Client: A methionine on one of the target's helices sits among the CDR and framework side chains of my nanobody. The target is the cellobiose-specific IIB component of the PTS system from Bacilli.

Target sequence: MAEKTIMLVCNAGMSTSMLVTKMKEVAVADKKDYEIFAVSTSKVPEMVANKHIDAILLGPQVRYMASKVKDQAKGIPLEVINMTDYGTMNGKNVIAQAERLF

Starting nanobody: QVQLVETGGGSVQAGDSLTLSCAASERLDSSYVIGWYRQVPGKEREPVAALFILFGSKNYADSVEGRFTISRDNAKNTMYLRMSSLKPEDTAVYYCAANRWLGEEDGKAYWGQGTQVTVSS

This is the structural model for those sequences.
């Protein structure tokens, strides 16, 4: 089992999958035992019900759904990913954002 | 609907260079990120390179860093992937892709049909 689990939420953007890859590379380089993955907004209830998740990060393009996802998250900490960090694919800063939610 | 069409694939020898092109059916404004993915049969698509138009920032998978370059010709609505120092493990179908990452829209991705790149040892 991973030490921490970070779930990104985005509705099928290729840019979010690239960010996940960058975050995984940073986690490996920093020797962090993190599970990192992305799902669509429609999968959030299923994931929350069936999996332990330590932080939820919303892609900027689904910011308008933040209230709904927060309700579905049942108390799991959640933030919208910093826009500049997303737009520059700064995996280190995005991981740090999630770490502040642990 | 944005349509993306890849060209420039082919068969080359290890160490060669190849440039892929991706023509978009309309101008992609600063709210878009554009990029390249690749897929080896039996594996999931993996990211190769991305360009965020607003920032001009370019990002690459570790496996291609220093060898591949993404660029864009705004006047022609065309994105490029210059691949140098090609290796047999770069053999894959390459897809160009784009999505809006700003605004209130879903992050729906548009994908091209793919172009095969084969690198022989």
């Amino acid at each position: 089992m991973a030490e921490k689990t970070i779930m990104l939420v985005c509705n099928a953007g290729m840019s979010t999958s690239m960010l996940v890859t960058k975050m995984k590379e940073v986690a490996v380089a920093d020797k962090k035992d993190y599970e990192i993955f992305a799902v669509s907004t429609s999968k959030v209830p299923e994931m929350v019900a069936n999996k332990h998740i330590d932080a939820i990060l919303l892609g900027p393009q689904v910011r308008y759904m933040a209230s709904k996802v927060k309700d579905q998250a049942k108390g799991i900490p959640l933030e919208v990913i910093n826009m500049t960090d997303y737009g520059t694919m700064n995996g280190k800063n995005v991981i740090a954002q999630a770490e502040r939610l642990f | 609907q944005v349509q993306l069409v890849e060209t420039g694939g082919g068969s080359v020898q290890a160490g060669d260079s190849l440039t892929l092109s991706c023509a978009a059916s309309e101008r992609l404004d600063s709210s878009y990120v554009i990029g390249w993915y690749r897929q080896v049969p039996g594996k999931e698509r993996e990211p190769v390179a991305a360009l965020f138009i607003l920032f001009g920032s370019k990002n690459y998978a570790d496996s291609v860093e220093g060898r591949f370059t993404i660029s864009r010709d705004n006047a022609k609505n065309t994105m490029y992937l210059r691949m140098s120092s090609l290796k047999p493990e770069d053999t894959a179908v390459y897809y160009c892709a784009a999505n809006r990452w700003l605004g209130e829209e879903d992050g729906k991705a548009y994908w091209g049909q793919g172009t095969q790149v084969t690198v022989s040892s």

How do they meet?

Consultant: Every structure and outcome here is a computed prediction, with nothing measured experimentally. Numbering runs sequentially along each chain, not by an antibody scheme. That methionine is target Met14, surrounded by binder Val33, Tyr37, Ala97, Asn99 and Trp111. Binder Pro47 and Ala50 lie against target Met18, while CDR2 and Trp101 of CDR3 cover a second target patch, from Met83 to Met89.

Client: What does V33N in the binder's CDR1 do?

Consultant: The predicted effect is strongly negative. Val33 rests against target Met14 and Ser15, and with asparagine the nanobody cannot be placed reliably. A polar amide probably makes a poor neighbour for the greasy methionine. Valine stays.

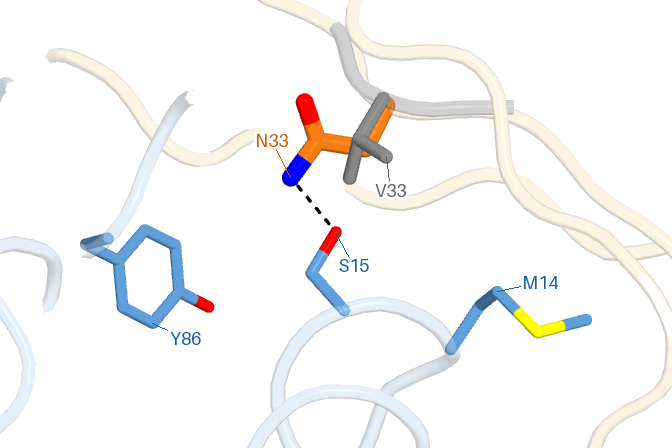
V33N is shown with the old side chain in gray, the new one in orange, and target Met14, Ser15 and Tyr86 in blue. Each close-up shows one of several predicted models, with close polar atoms joined by dashes; the discussion ignores those that don't recur across predictions.

Client: And N99S, W101F and E105D in CDR3?

Consultant: That design underperforms the start in silico. Binder Asn99 hydrogen-bonds to target Ser15, Trp101 covers target Met83, Tyr86 and Gly87, and Glu105 is peripheral. Smaller side chains may fall short of those partners, but the new arrangement is uncertain and no single edit can be blamed.

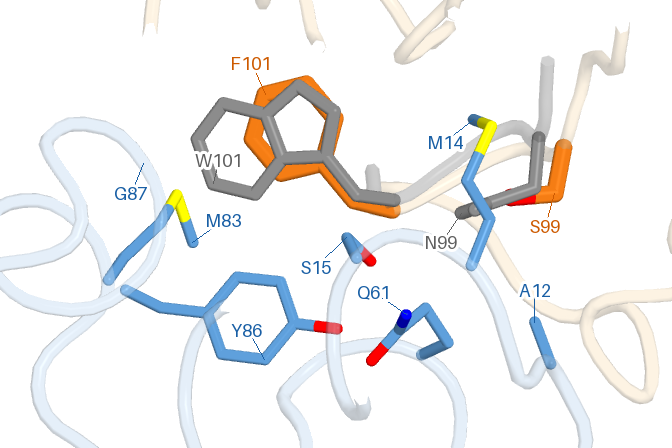
W101F and N99S appear with target Ala12, Met14, Ser15, Gln61, Met83, Tyr86 and Gly87.

Client: What about G35D with G103H?

Consultant: It underperforms badly in silico, with no dependable pose. Binder Gly35 grazes target Met14, and Gly103 grazes target Pro60 and Gln61. A charge beside the methionine could be costly, as could the loss of glycine's flexibility.

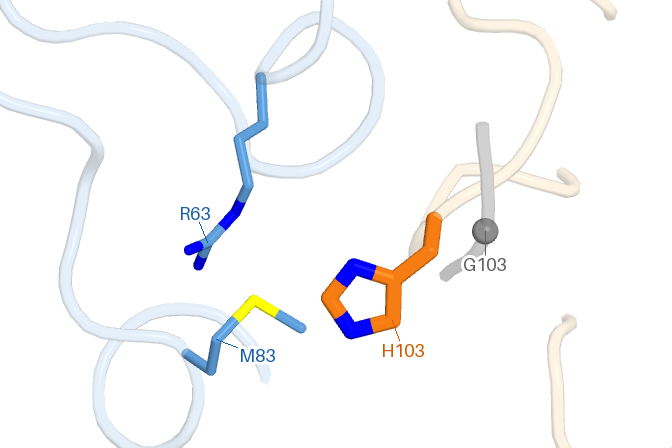
G103H is overlaid on the earlier pose, with target Arg63 and Met83.

Client: How do N99K, R100I and E104D fare?

Consultant: Their predicted effect is very negative, so the start remains the working design. Binder Arg100 and Glu104 only brush the target, which makes Asn99 the likeliest loss: a long, charged lysine may not suit its place by target Met14 and Ser15. No trustworthy complex emerges to confirm that.

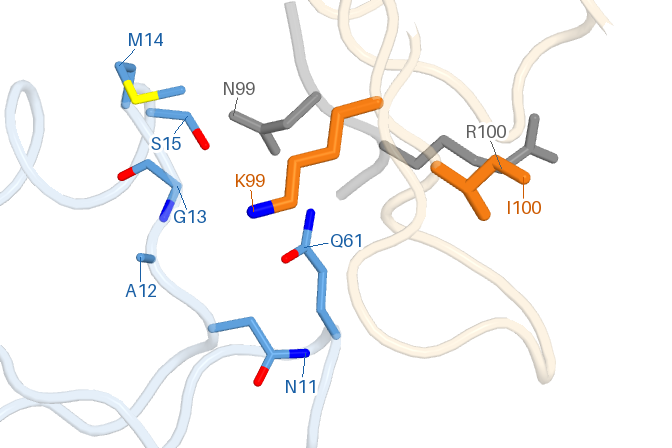
N99K and R100I are drawn with target Asn11 through Ser15 and Gln61.

Client: What happens with I34Y, F52T and N99Q?

Consultant: The predicted effect is positive, and this becomes the working design. In CDR2, Phe52 lies against target Tyr86, Gly87 and Met89, whereas the smaller Thr52 hydrogen-bonds to the Gly87 backbone, a bond binder Ser57 gives up. Gln99 keeps the bonds to target Ser15 and reaches Ala12, while Tyr34 has no lasting contact. Binder Ala50 also gains target Met89, and binder Asp62 forms a salt bridge with target Lys22. Threonine may let CDR2 settle better, though the edits share the credit.

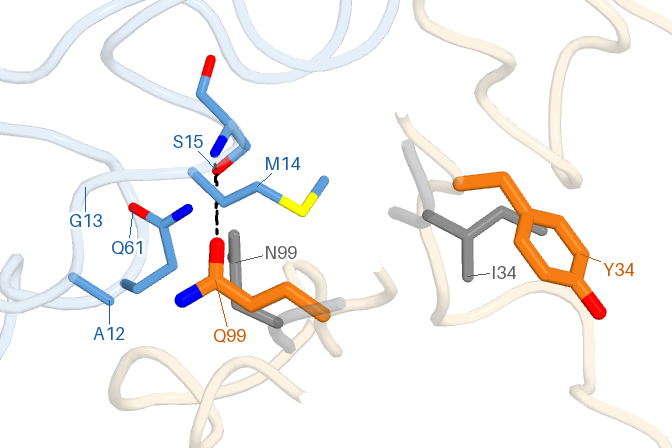
N99Q and I34Y appear with target Ala12 through Ser15 and Gln61.

Client: From there, what do S57N and E104L give?

Consultant: A negative predicted effect. Asn57 keeps serine's contact with target Thr88 and adds a hydrogen bond to its backbone, and Leu104 stays as marginal as the glutamate. The contacts don't explain the decline, but an extra hydrogen bond evidently guarantees nothing.

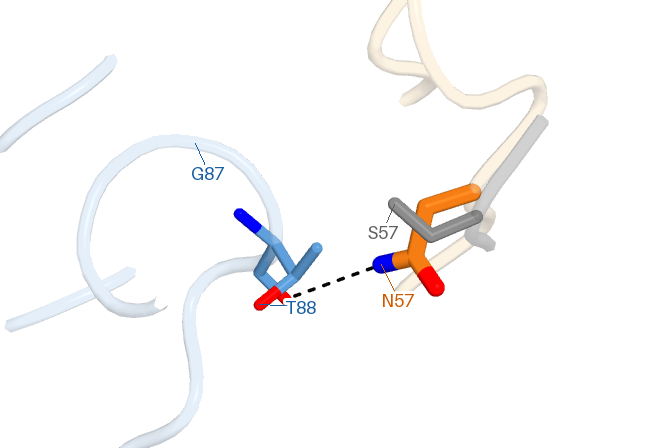
S57N is shown beside target Gly87 and Thr88.

Client: And T52F, Q99G and G103S?

Consultant: In silico, that underperforms the working design by a wide margin and leaves the pose unresolved. Phenylalanine cannot make threonine's hydrogen bond to target Gly87, and glycine has no side chain for target Met14 or Ser15. Since the start accommodates Phe52, I suspect Q99G more, without excluding G103S.

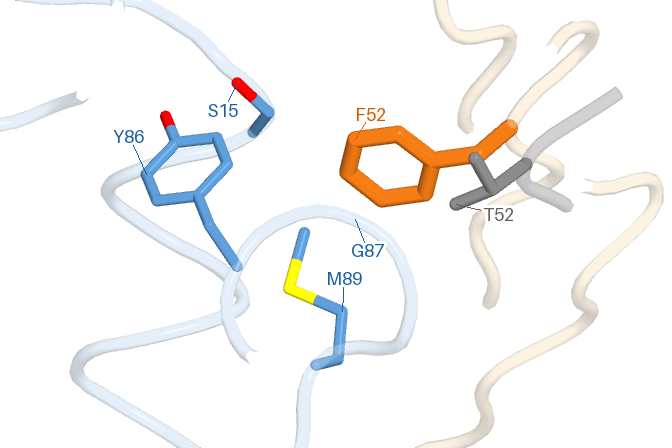
T52F is drawn with target Ser15, Tyr86, Gly87 and Met89.

Client: What about S57R alone?

Consultant: The predicted effect is sharply negative. Binder Ser57 sits against target Thr88, and arginine yields no credible complex. This part of CDR2 probably lies too near the target for a long, charged side chain.

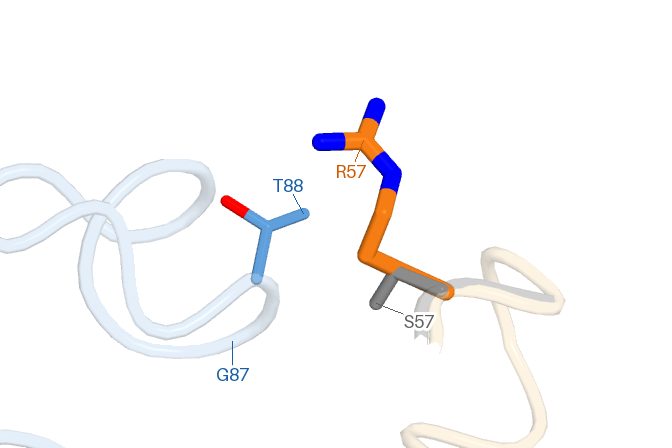
S57R appears with target Gly87 and Thr88.

Client: How does Y34Q with G103D compare?

Consultant: It underperforms heavily in silico. Neither position makes much contact before or after, yet binder Gln99 loses its bond to the target's Ser15 backbone, and binder Trp111 leaves target Met14. The edits may act indirectly, by reshaping the loops.

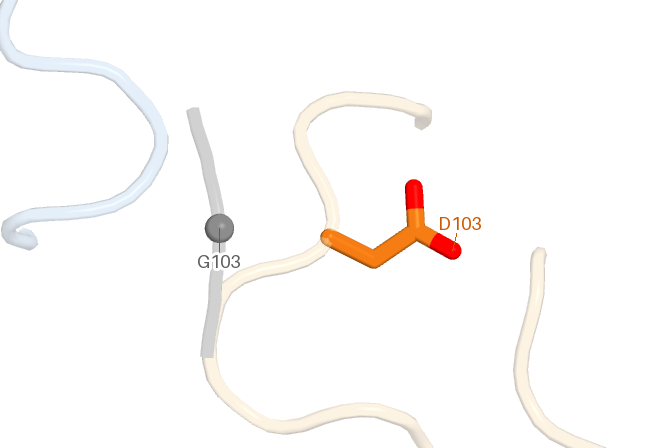
G103D is shown with the old binder overlaid on the new pose and no target residue near enough to draw.

Client: What comes of S57D, N59D and E105R?

Consultant: A large negative predicted effect, and no reliable placement. Binder Ser57 touches target Thr88, while Asn59 hydrogen-bonds to that residue's backbone and leans on target Met89. Aspartate lacks asparagine's donor group, and neighbouring carboxylates may be hard to bury. Glu105 only skims target Gln61, though its charge reversal could contribute.

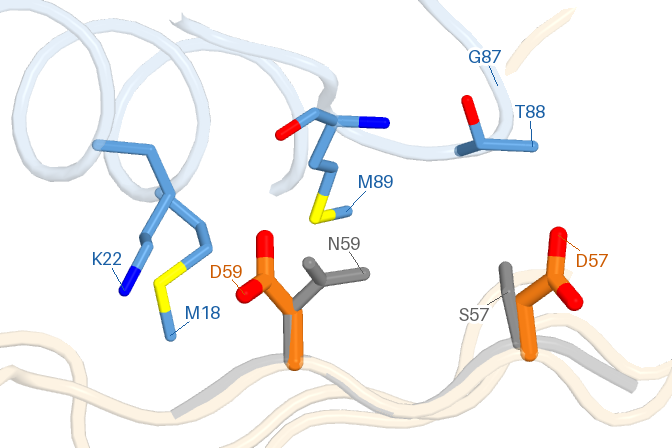
N59D and S57D are overlaid on the earlier pose, with target Met18, Lys22 and Gly87 through Met89.

Client: And T52N, Q99L and W101S?

Consultant: This design greatly underperforms in silico, and its geometry is uncertain. Leucine cannot reproduce Gln99's side-chain hydrogen bonding to target Ser15, and serine cannot span target Met83, Tyr86 and Gly87 as Trp101 does. Either could matter, as could disturbing Thr52's bond to target Gly87.

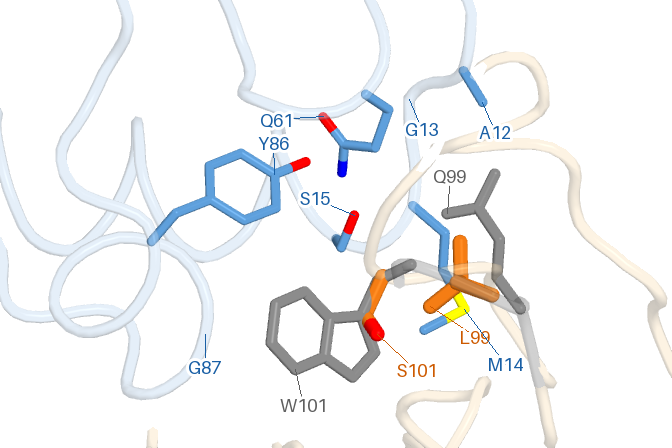
W101S and Q99L are overlaid on the earlier pose, with target Ala12 through Ser15, Gln61, Tyr86 and Gly87.

Client: What do G35S, F55I and E104D do?

Consultant: Their predicted effect is strongly negative, with no convincing pose. Binder Phe55 lies across target Thr84, Gly87 and Thr88, a surface that may suit a flat ring better than branched isoleucine. Ser35 might also crowd target Met14, and the peripheral E104D is not tested alone.

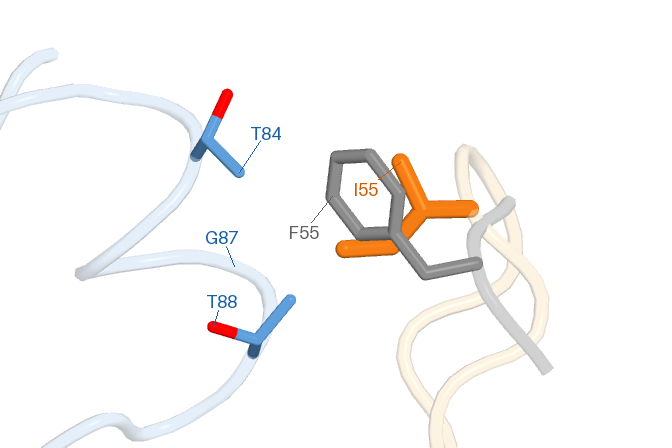
F55I is drawn with target Thr84, Gly87 and Thr88.

Client: What about Q99N alone?

Consultant: It outperforms the working design in silico and takes its place. Gln99 contacts target Ala12, Met14 and Ser15; the restored asparagine instead meets Gly13 and hydrogen-bonds to the Met14 backbone. Binder Tyr37 gains a bond to the target's Gly13 backbone and, with Pro47, presses against target Ser17, although binder Ala97 and Trp111 lose Met14. The shorter amide seems to let this helix sit differently against the framework.

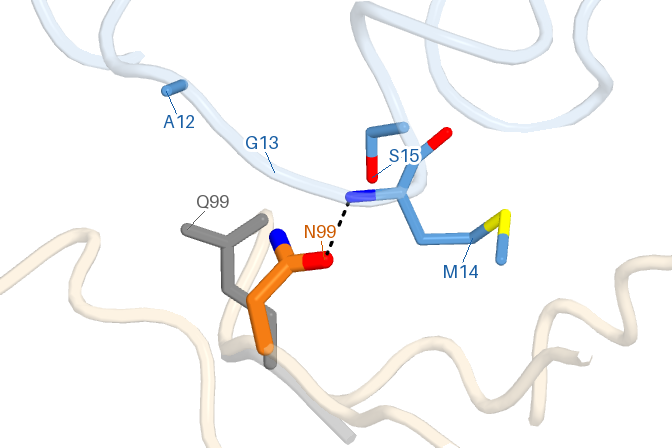
Q99N appears with target Ala12, Gly13, Met14 and Ser15.

Client: How do F55Y and N59Y fare?

Consultant: They underperform severely in silico, leaving no clear binding mode. Tyr59 replaces a compact amide bonded to the target's Thr88 backbone with a bulky ring, and Tyr55 adds a hydroxyl to the ring covering target Thr84. Crowding is plausible at either position.

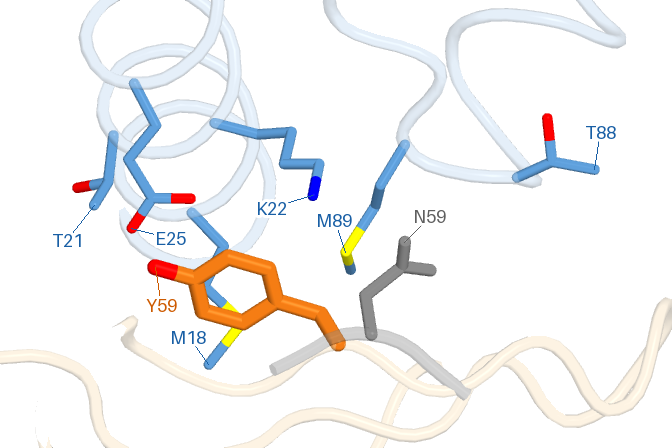
N59Y is shown with target Met18, Thr21, Lys22, Glu25, Thr88 and Met89.

Client: And A50S, T52A and G103Q?

Consultant: The predicted effect is very negative. Binder Ala50 touches target Met14, Met18 and Met89, but serine keeps only Met18. Ala52 loses the hydrogen bond to target Gly87, and a new backbone bond from Gln103 to target Asn11 apparently cannot compensate.

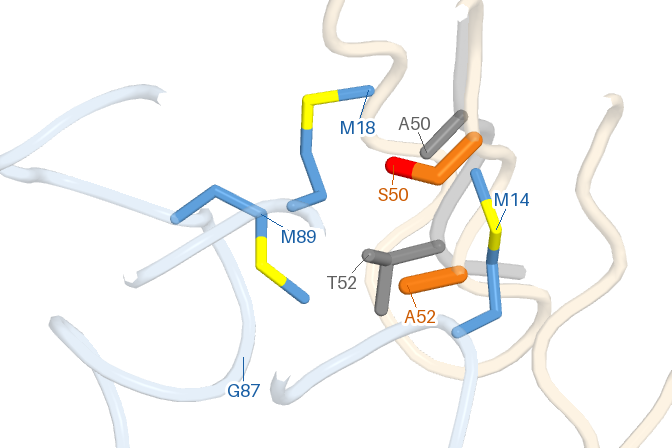
A50S and T52A are drawn with target Met14, Met18, Gly87 and Met89.

Client: What does A50N with N59D give?

Consultant: A design that underperforms markedly in silico and has no settled pose. Asn50 would put a larger, polar group among the target's methionines, and Asp59 would put a charge where an amide bonds to target Thr88. Both look unfavourable, but their effects cannot be separated.

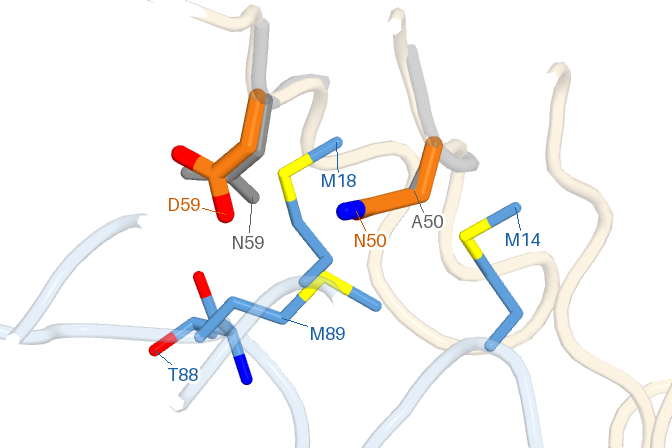
A50N and N59D are overlaid on the earlier pose, with target Met14, Met18, Thr88 and Met89.

Client: What about V33I and Y34I?

Consultant: The predicted effect is positive, and both enter the working design. Ile33 meets the same target residues as valine, Met14, Ser15 and Met89, with more hydrocarbon, while position 34 still only grazes Met14. Binder Ala97 and Asn99 regain packing against Met14 as Ala50 loses it, and packing on target Ser17 recedes. Isoleucine may fill the space between the methionines better, though restoring Ile34 could also help.

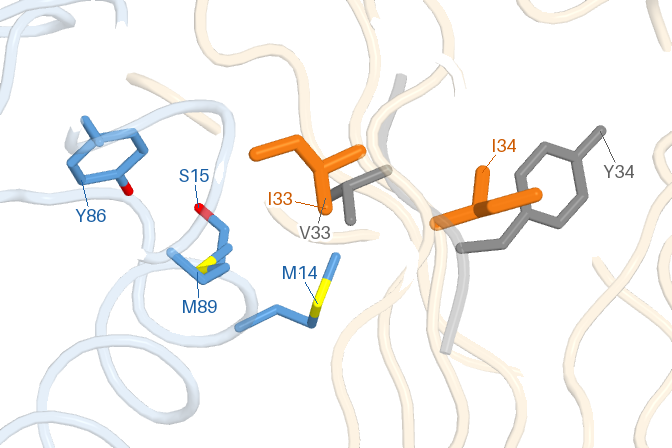
V33I and Y34I appear with target Met14, Ser15, Tyr86 and Met89.

Client: And T52S with W101Q?

Consultant: That pair underperforms by a large margin in silico. Ser52 keeps a hydroxyl yet loses the bond to target Gly87, suggesting that threonine's methyl helps position it. Gln101 bonds to the target's Met83 backbone and still touches Met83 and Tyr86, but loses Gln61 and Gly87. Binder Leu102 also reaches Met83, seemingly too little to offset the losses.

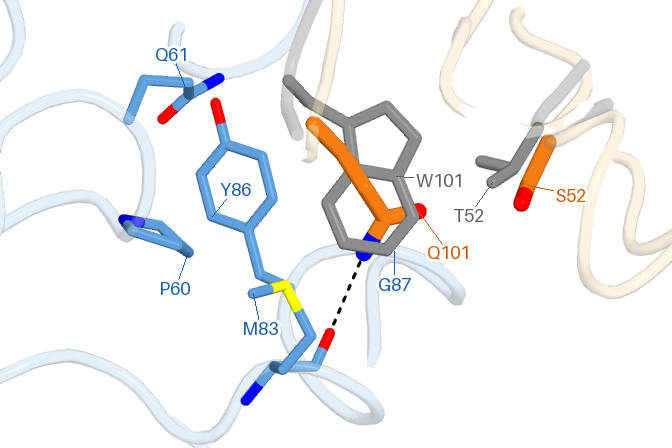
W101Q and T52S are shown with target Pro60, Gln61, Met83, Tyr86 and Gly87.

Client: Which design is best overall?

Consultant: The working design after V33I and Y34I, which far outperforms the start in silico and has a confidently modelled interface. With positions 34 and 99 back to their original residues, its net edits are V33I and F52T.

Final sequence: QVQLVETGGGSVQAGDSLTLSCAASERLDSSYIIGWYRQVPGKEREPVAALTILFGSKNYADSVEGRFTISRDNAKNTMYLRMSSLKPEDTAVYYCAANRWLGEEDGKAYWGQGTQVTVSS

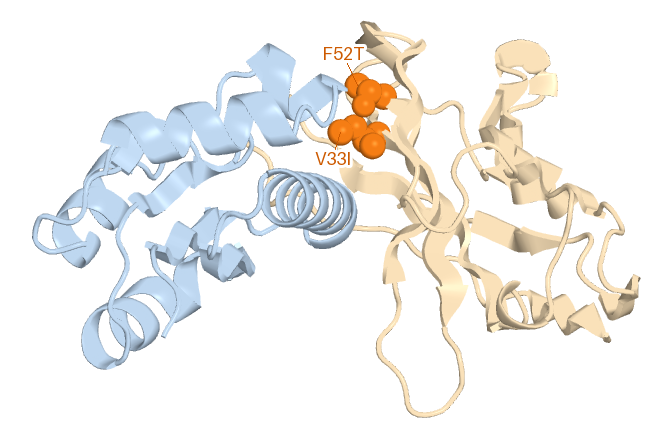
The whole final complex shows the target in pale blue and the binder in pale orange, with the side chains from V33I and F52T as orange spheres.

Client: So what does this target want from a binder?

Consultant: The predictions favor nonpolar side chains around its methionines and neutral hydrogen-bonding groups along its backbone. For target Met14, Met18 and Met89, that means binder Ile33 and a small Ala50, supported by Tyr37, Pro47, Ala97 and Trp111, which no edit tests. For the backbone, it means Thr52 at target Gly87, Asn59 at target Thr88, and an amide at position 99, preferably asparagine, beside target Met14 and Ser15. Binder Phe55 and Trp101 supply aromatic cover from target Met83 to Thr88.

They also favor keeping binder Ser57, Gly35 and Gly103, and avoiding polar groups at 33 or 50, bulk or charge at 57 or 59, and smaller side chains at 101. Only V33N, S57R and Q99N are tested alone, so the other preferences are inferences from combined edits.